Nanobody design against a ubiquitin-like domain-containing protein from Apatococcus

Target sequence: MSDNEAKPETQNGEEMSEHVLASVATQDGKKLTFKVKWQAPLQKVFNAFCQRMSLNQDEVVFLHNSERLRKEQTLGEIDYDPEEVIECMQSQVGGA

Starting nanobody, numbered sequentially along the chain: QVQLVESGGGSVQAGGSLRLSCAASGYPVSSAFAAWFRQAPGKGDERVAVISANGRRTNYADSVKGRFTISQDNAKNTVYLQMNSLKPEDTALYYCASIGYEDEIVGDWNWGQGTQVTVSS

Here is the predicted structure of the unmutated complex.
């Protein structure tokens, strides 16, 4: 999907405070969906995902379009497409 | 208790149209995201359409973009999926789902029972 409205029209001036659904999946296919604001730090998503999945946040990385995400970024900054899935991958285990 | 009841499924020839309905109870549809998922035989679940709680944003899977439209009617507390230009590969069990009616970051989908759509070539 190429909806390039990461900056929604400002009819009420509150568009970045609206919620969006973000999906995060592990490599083995476990997926969770989160309701977050476009302007919220991704740290909220990472914390909730790792807590629910019993993962150590220091041992994983999150990818969007093959790029490593930082916890200080927001869904709005990365131009997140709600139809895309953020990938959670182990950072300390090499391949296979 | 949250309940979602789908209707409108059936059989149709390729190129035809169907409109699915999802009657919600136990919460206002304006308070939650709604989605339609489908599961075809031998495939995993696919989220085909999503509408935001306030109804202002919609998102679609690439496989249905331009052909399917999700909408909601707050007065009837109902979510719809208008499906046009149907193809045999759209054959699936279609599920209505809702998430986030409470102010929580992590939500589980609430699922309906599903309605079968069969598209013959």
């Amino acid at each position: 999907m190429s909806d390039n409205e990461a900056k929604p029209e400002t009819q009420n001036g509150e568009e970045m405070s609206e919620h969006v659904l973000a999906s995060v999946a592990t490599q083995d296919g476990k997926k969770l969906t989160f309701k977050v604001k476009w302007q919220a730090p991704l740290q909220k998503v990472f914390n909730a995902f790792c807590q629910r999945m019993s993962l150590n946040q220091d041992e994983v990385v999150f990818l969007h379009n093959s790029e490593r995400l930082r916890k200080e970024q927001t869904l709005g900054e990365i131009d997140y497409d709600p139809e895309e899935v953020i990938e959670c991958m182990q950072s300390q285990v090499g391949g296979a | 208790q949250v309940q979602l009841v789908e209707s409108g499924g059936g059989s149709v020839q390729a190129g035809g149209s169907l409109r699915l309905s999802c009657a919600a109870s136990g919460y206002p549809v304006s308070s939650a995201f709604a989605a339609w998922f489908r599961q075809a035989p031998g495939k995993g679940d696919e989220r085909v359409a999503v509408i935001s709680a306030n109804g202002r944003r919609t998102n679609y899977a690439d496989s249905v973009k331009g052909r399917f439209t999700i909408s909601q009617d707050n007065a009837k507390n109902t979510v719809y999926l208008q499906m046009n230009s149907l193809k045999p590969e759209d054959t699936a069990l279609y599920y209505c789902a809702s998430i986030g009616y409470e102010d929580e970051i992590v939500g589980d989908w609430n699922w309906g029972q599903g309605t079968q759509v069969t598209v013959s070539s």

Nothing here was measured in a lab: the structures and the effect of every change are computed predictions.

1. The first step makes two replacements in the nanobody's CDR3, Y101F and E102G. Y101 has no steady contact with the target, while E102 hydrogen-bonds through its backbone to target K35. The pair is predicted to bind better and becomes the working design. G102 keeps that bond, F101 just grazes K35, and binder G107 gains a backbone-to-backbone hydrogen bond with target T33. Glycine may help the loop settle along this target strand, though the two replacements cannot be separated here.

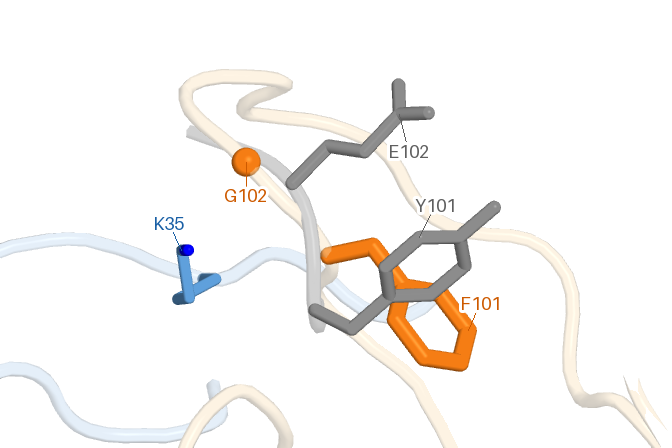
E102G and Y101F near target K35, with old side chains in gray, new ones in orange and target residues in blue. Each close-up shows one of several predicted models, with close polar atoms joined by dashes; the discussion ignores those that don't recur across predictions.

2. R56G in CDR2 is combined with I105G in CDR3. R56 forms a salt bridge with target E18, and I105 rests against target V36, K44 and A48 while pairing its backbone with K35. Computed binding goes down, so the working design stands. The nanobody shifts, and of those interactions only the backbone bond survives. Binder E104 picks up target H19 and a salt bridge with K44, apparently too little to replace the lost charge pair and packing.

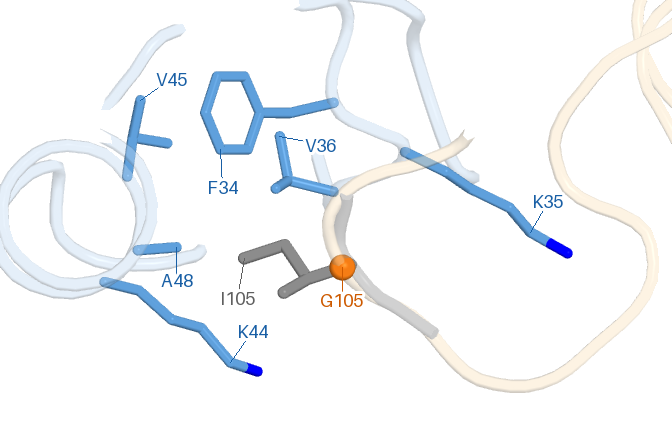
I105G beside target F34, K35, V36, K44, V45 and A48.

3. Next come V106T and G107L, neighbors in CDR3. V106 lies against target F34 and R52, and G107 holds the backbone bond to T33. This variant is predicted to bind worse and is dropped. In a shifted pose, T106 takes over the K35 backbone pairing from binder I105, L107 occupies the F34 and R52 site, and binder I99 leaves target L21 and T33. The loop seems to slip by one residue, perhaps because leucine suits that site better than polar threonine.

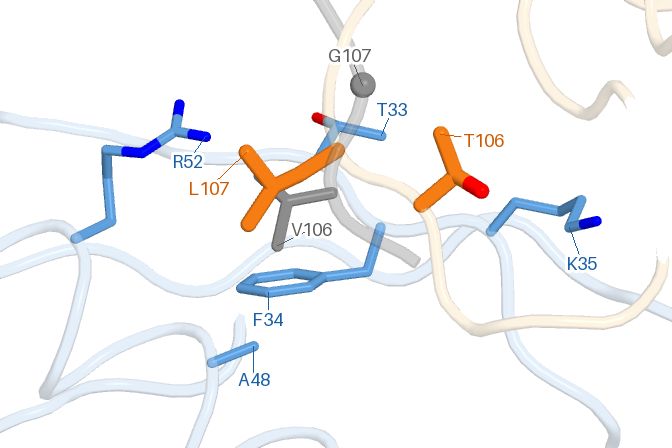
V106T and G107L with target T33, F34, K35, A48 and R52.

4. F33K replaces a CDR1 phenylalanine that sits on target H19, V20 and L21 and also touches K35. Computed binding falls sharply, and the replacement is discarded. No reliable pose emerges. A flexible, charged lysine is probably a poor substitute for a flat ring on this largely nonpolar stretch of strand.

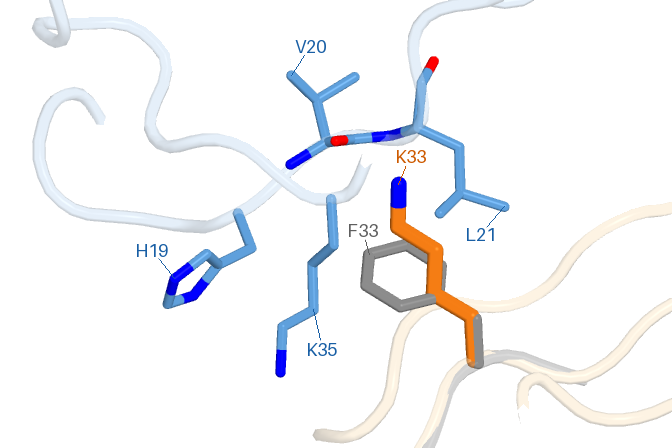
F33K, laid onto the earlier design's pose, with target H19, V20, L21 and K35.

5. This step pairs R56G with G102E, removing the arginine that bridges to target E18 and restoring glutamate where the binder's backbone meets K35. The result is predicted to bind far worse, and neither is kept. The nanobody can no longer be placed with confidence. R56G was part of a smaller loss in step 2, which suggests that glutamate at 102 adds to the damage.

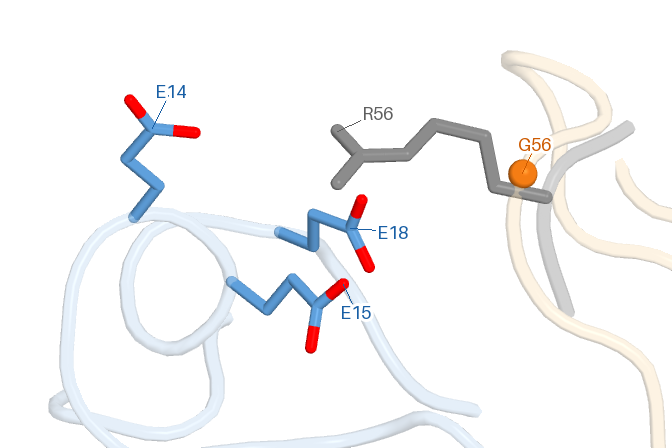
R56G with target E14, E15 and E18.

6. G107V adds a side chain to the CDR3 residue whose backbone pairs with target T33. Computed binding goes up, and V107 joins the working design. The backbone bond holds, and the valine now lies against target T33, F34 and K35. Binder I105 also reaches F34, although binder D108 loses its salt bridge with target R52. Valine favors an extended backbone, so it plausibly steadies the strand pairing while covering more surface. The leucine of step 3 came with a second replacement and is not a clean comparison.

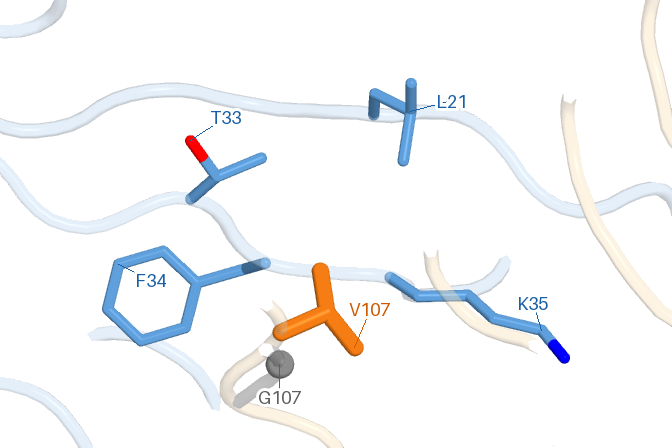
G107V with target L21, T33, F34 and K35.

7. F33Y in CDR1 comes with N54D in CDR2. F33 covers target H19, V20 and L21, while N54 only brushes E18. The pair is predicted to bind much worse and is set aside. Its position on the target is uncertain. The tyrosine hydroxyl may be hard to bury, and the aspartate may repel E18, so either could be responsible.

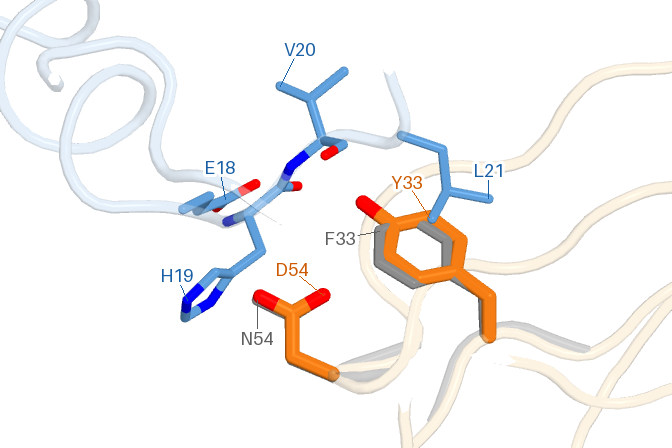
F33Y and N54D, laid onto the earlier design's pose, with target E18, H19, V20 and L21.

8. N54Y alone puts a large ring at the CDR2 position that lightly touches target E18. Computed binding goes down, and N54 stays. The tyrosine finds no lasting partner, and binder I99 loses contact with target T33. The contacts do not explain how one leads to the other.

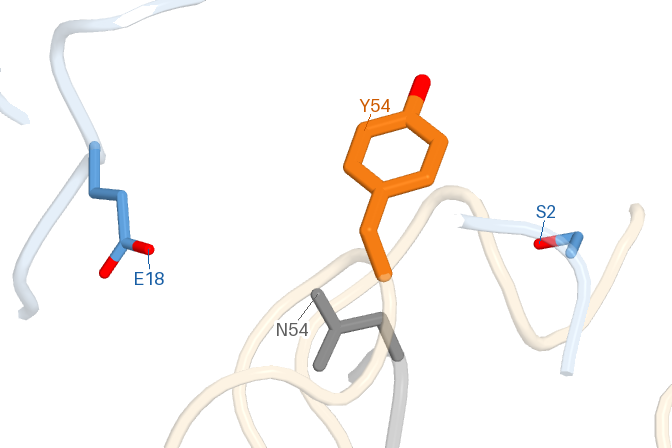
N54Y with target S2 and E18.

9. G102Q gives a neutral side chain to the CDR3 glycine whose backbone bonds to target K35. The variant is predicted to bind worse, so glycine remains. Q102 makes the same bond, leaving the loss unexplained by contacts. Since glutamate here also belongs to the poorer design in steps 1 and 5, the loop may need a bend that glycine adopts most easily.

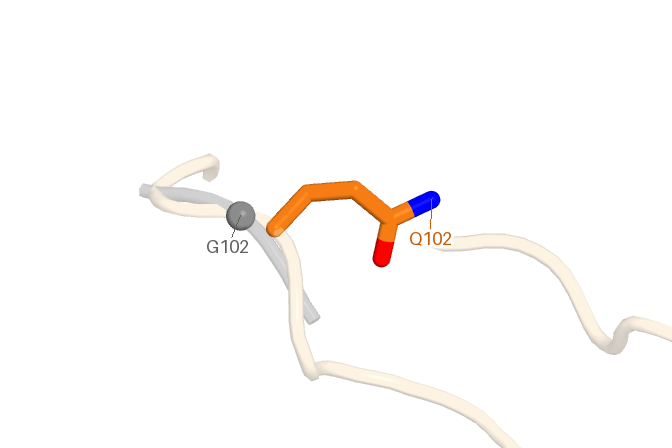
G102Q, with no target residue close enough to be drawn.

10. S31V in CDR1 is tried with I105R in CDR3. S31 is at the edge of target K35, whereas I105 pairs with the K35 backbone and nestles among F34, V36, K44 and A48. Computed binding drops steeply, and the working design is unchanged. No dependable complex is predicted. Arginine is the likelier cause, as it brings bulk and positive charge to a mostly nonpolar site bordered by target K44.

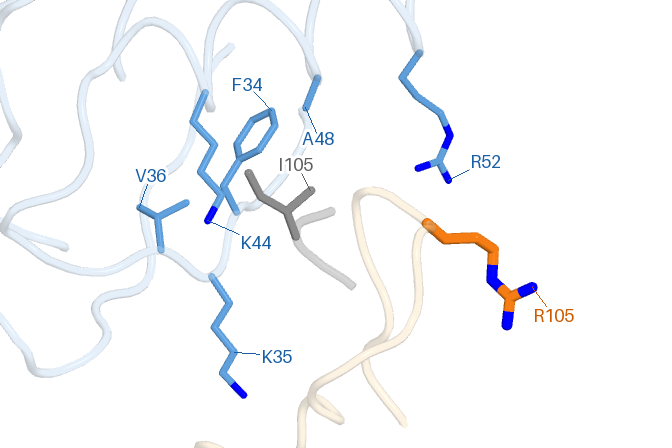
I105R, laid onto the earlier design's pose, with target F34, K35, V36, K44, A48 and R52.

11. I105R returns, now with S31I. As before, S31 skims target K35, and I105 sits between the target's strand and helix, on F34, V36, K44 and A48. This pair too is predicted to bind far worse and is dropped. The pose is again unresolved. The shared arginine remains the main suspect, but both steps also put a branched nonpolar residue at binder position 31.

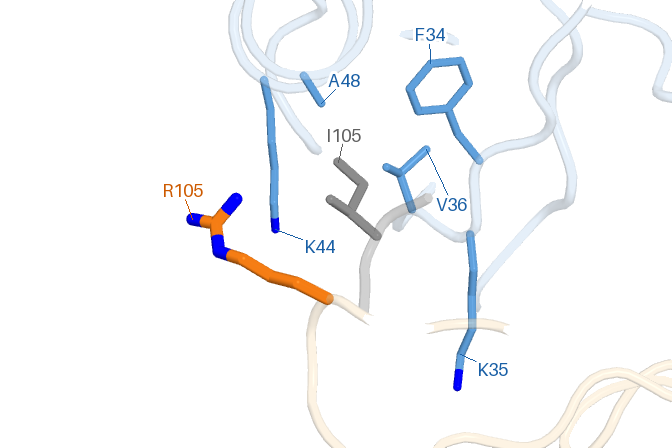
I105R, laid onto the earlier design's pose, with target F34, K35, V36, K44 and A48.

12. G100W and V107D change two CDR3 residues that hold the same target strand. G100 bonds through its backbone to K35, and V107 pairs with T33 while lying across T33, F34 and K35. Computed binding goes down by a large margin, so both are discarded. No trustworthy pose is found. Tryptophan may crowd the loop, and aspartate is a poor strand former that would put charge on a packed surface.

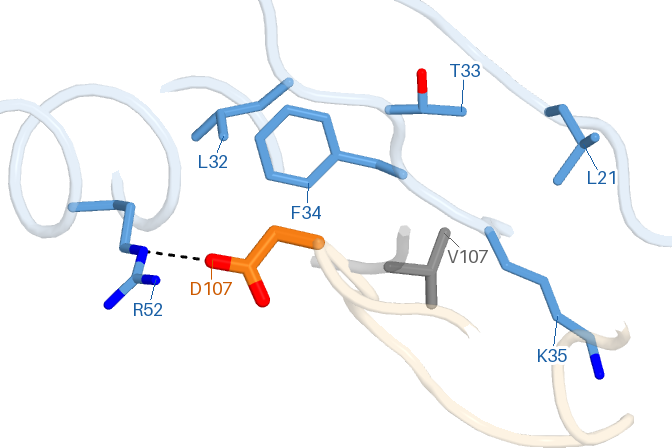
V107D with target L21, L32, T33, F34, K35 and R52.

13. Here F33Y is combined with V106S. Binder F33 rests on target H19, V20 and L21, and V106 in CDR3 on L32, F34 and R52. The combination is predicted to bind much worse and is not kept. The nanobody finds no well-defined position. Both replacements add a hydroxyl to a nonpolar contact. The echo of step 7 casts suspicion on tyrosine without isolating it.

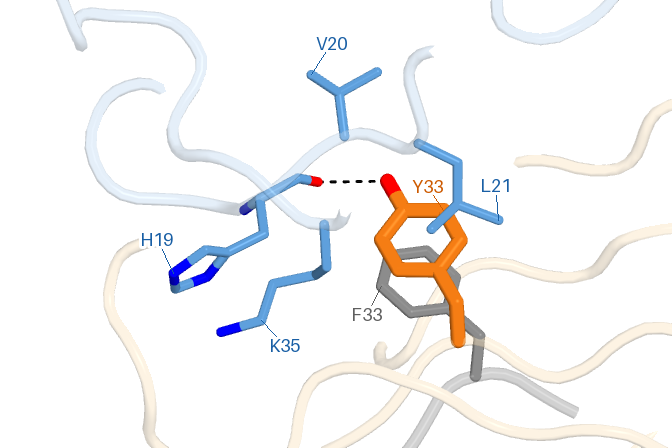
F33Y with target H19, V20, L21 and K35.

14. F33P and R57G replace the CDR1 ring over target H19, V20 and L21 and a CDR2 arginine that leans on target W38. Computed binding falls a long way, and the working design stands. The predicted placement is unreliable. Proline covers less surface and constrains the backbone, while glycine removes the other side chain entirely, so both may contribute.

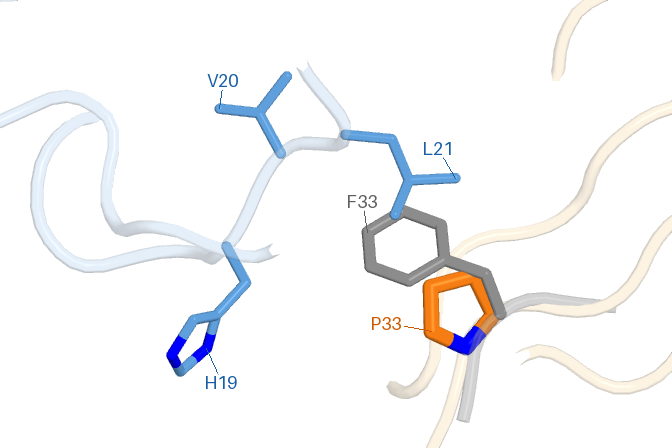
F33P, laid onto the earlier design's pose, with target H19, V20 and L21.

15. S31E and F33K place opposite charges in CDR1, where S31 grazes target K35 and F33 covers H19, V20 and L21. This variant is predicted to bind far worse and is discarded. The pose moves, with K33 forming a salt bridge to target E83 and E31 still only grazing K35. Binder V107 loses target F34 and K35, and binder W109 loses L21. The new charge pair apparently cannot make up for so much lost packing.

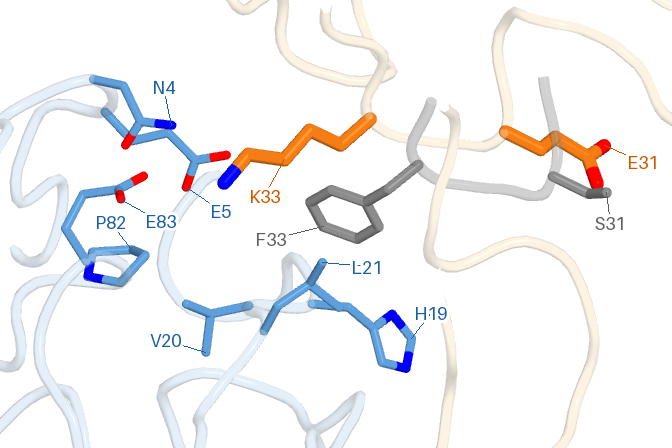
F33K and S31E with target H19, V20, L21, P82 and E83.

16. S52N in CDR2 accompanies V106I in CDR3. S52 has no regular target partner, and V106 touches target L32, F34 and R52. Computed binding goes up, and both enter the working design. I106 keeps those contacts and extends to target A48, while N52 lightly touches E18. Binder R57 trades target W38 for a salt bridge with E18. The extra carbon at 106 may fill the space between strand and helix better, but the CDR2 changes could matter as well.

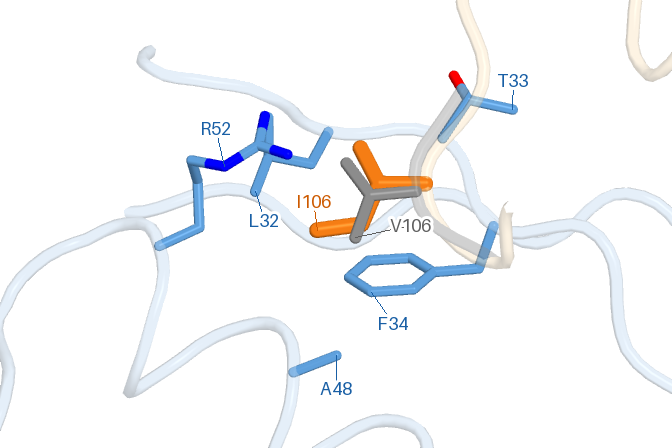
V106I with target L32, T33, F34, A48 and R52.

17. I105G is now made alone, removing the CDR3 side chain that contacts target F34, V36, K44 and A48. It is predicted to bind worse, so isoleucine stays. The backbone bond to K35 persists, and binder E104 gains packing and a hydrogen bond with target H19. With the replacement isolated, the likely lesson is that this side chain matters beyond the backbone pairing.

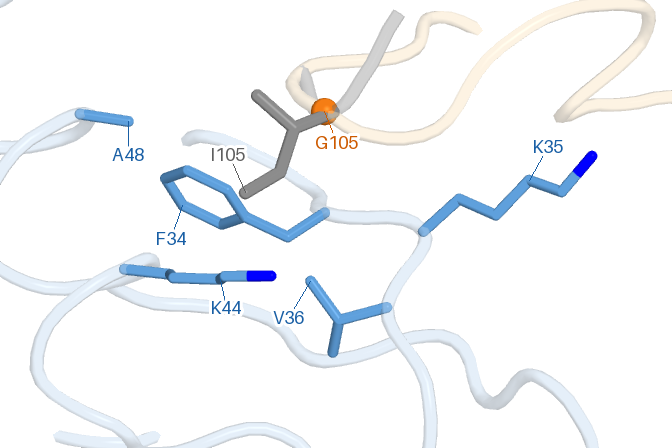
I105G with target F34, K35, V36, K44 and A48.

18. G55S in CDR2 is tried together with I105G. G55 makes no consistent target contact, while I105 occupies its site on target F34, V36, K44 and A48. Computed binding goes down, and the pair is dropped. In a shifted pose, binder S55 and N52 hydrogen-bond to target E18, N52 to the H19 backbone, and framework R47 to the P82 backbone. G105 keeps only the K35 bond, and binder I99 leaves T33. The added polar contacts, which must compete with water, seem not to repay the missing packing.

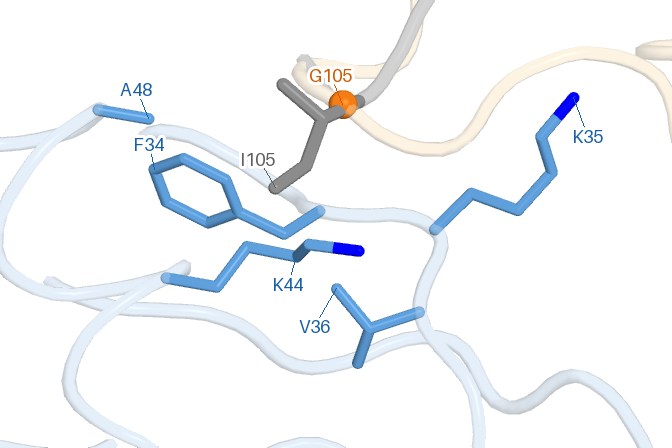
I105G shown against target F34, K35, V36, K44 and A48.

19. A53G in CDR2 is paired with I105G. A53 has no stable contact with the target, and I105 is again the residue on target F34, V36, K44 and A48. The variant is predicted to bind worse, leaving the working design as it is. G53 gains no partner, and G105 retains just its backbone bond. Binder R47 and N59 reach target P82 and E104 bonds to H19, but I99 loses T33 and V107 loses F34. As in step 17, the missing isoleucine probably accounts for much of the loss.

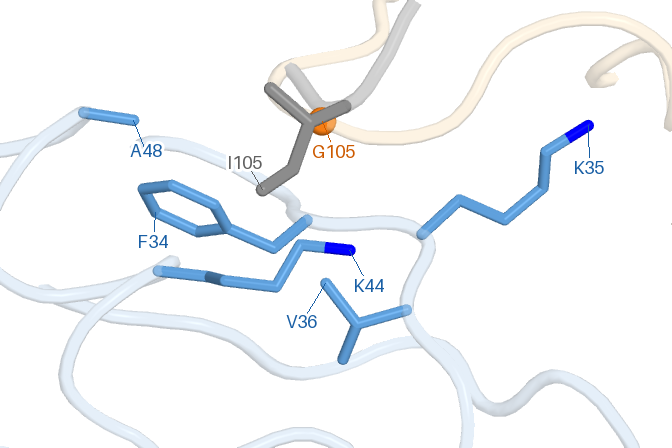
I105G alongside target F34, K35, V36, K44 and A48.

The best design overall comes from step 16 and carries S52N, Y101F, E102G, V106I and G107V. It is predicted to bind far better than the starting nanobody, with a confidently modelled interface.

Final sequence: QVQLVESGGGSVQAGGSLRLSCAASGYPVSSAFAAWFRQAPGKGDERVAVINANGRRTNYADSVKGRFTISQDNAKNTVYLQMNSLKPEDTALYYCASIGFGDEIIVDWNWGQGTQVTVSS

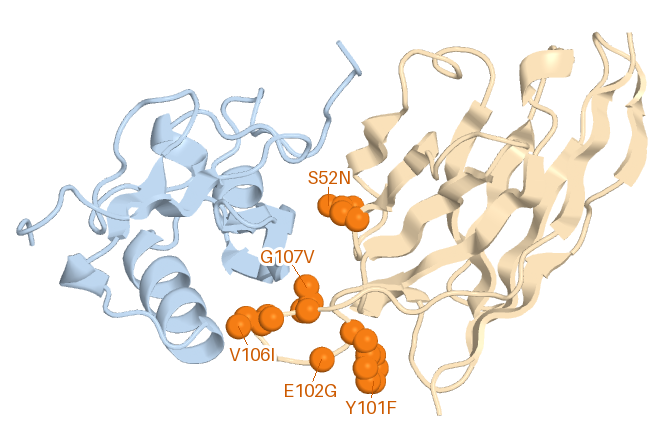
The whole final complex, with the target in pale blue, the nanobody in pale orange and the side chains that differ from the start as orange spheres.

The predictions favor a CDR3 that runs along the target's L32 to V36 strand, with the backbones of binder G100, G102 and I105 bonding to K35 and that of V107 to T33. Branched nonpolar side chains suit this stretch: isoleucine at 105 and 106, reaching from the strand to the helix bearing target K44, A48 and R52, and valine at 107 on the strand itself. Glycine is preferred at 102, probably for loop shape.

On the target's H19 to L21 strand, the predictions favor phenylalanine at binder position 33, with binder I99 and W109 also covering L21. Every variant lacking F33 fares far worse, although only lysine is tried alone. Around the rim, binder R57 pairs with target E15 and E18, framework R47 with E83, and framework D62 with the M1 backbone, though no step tests these individually.

The changes to avoid, by these predictions, are glycine at binder position 105, glutamine at 102, tyrosine at 54 and lysine at 33. Polar or charged side chains at 105 to 107 also look unfavorable, on evidence from paired replacements only. Extra hydrogen bonds and salt bridges at the edge are not predicted to make up for nonpolar packing lost at the center.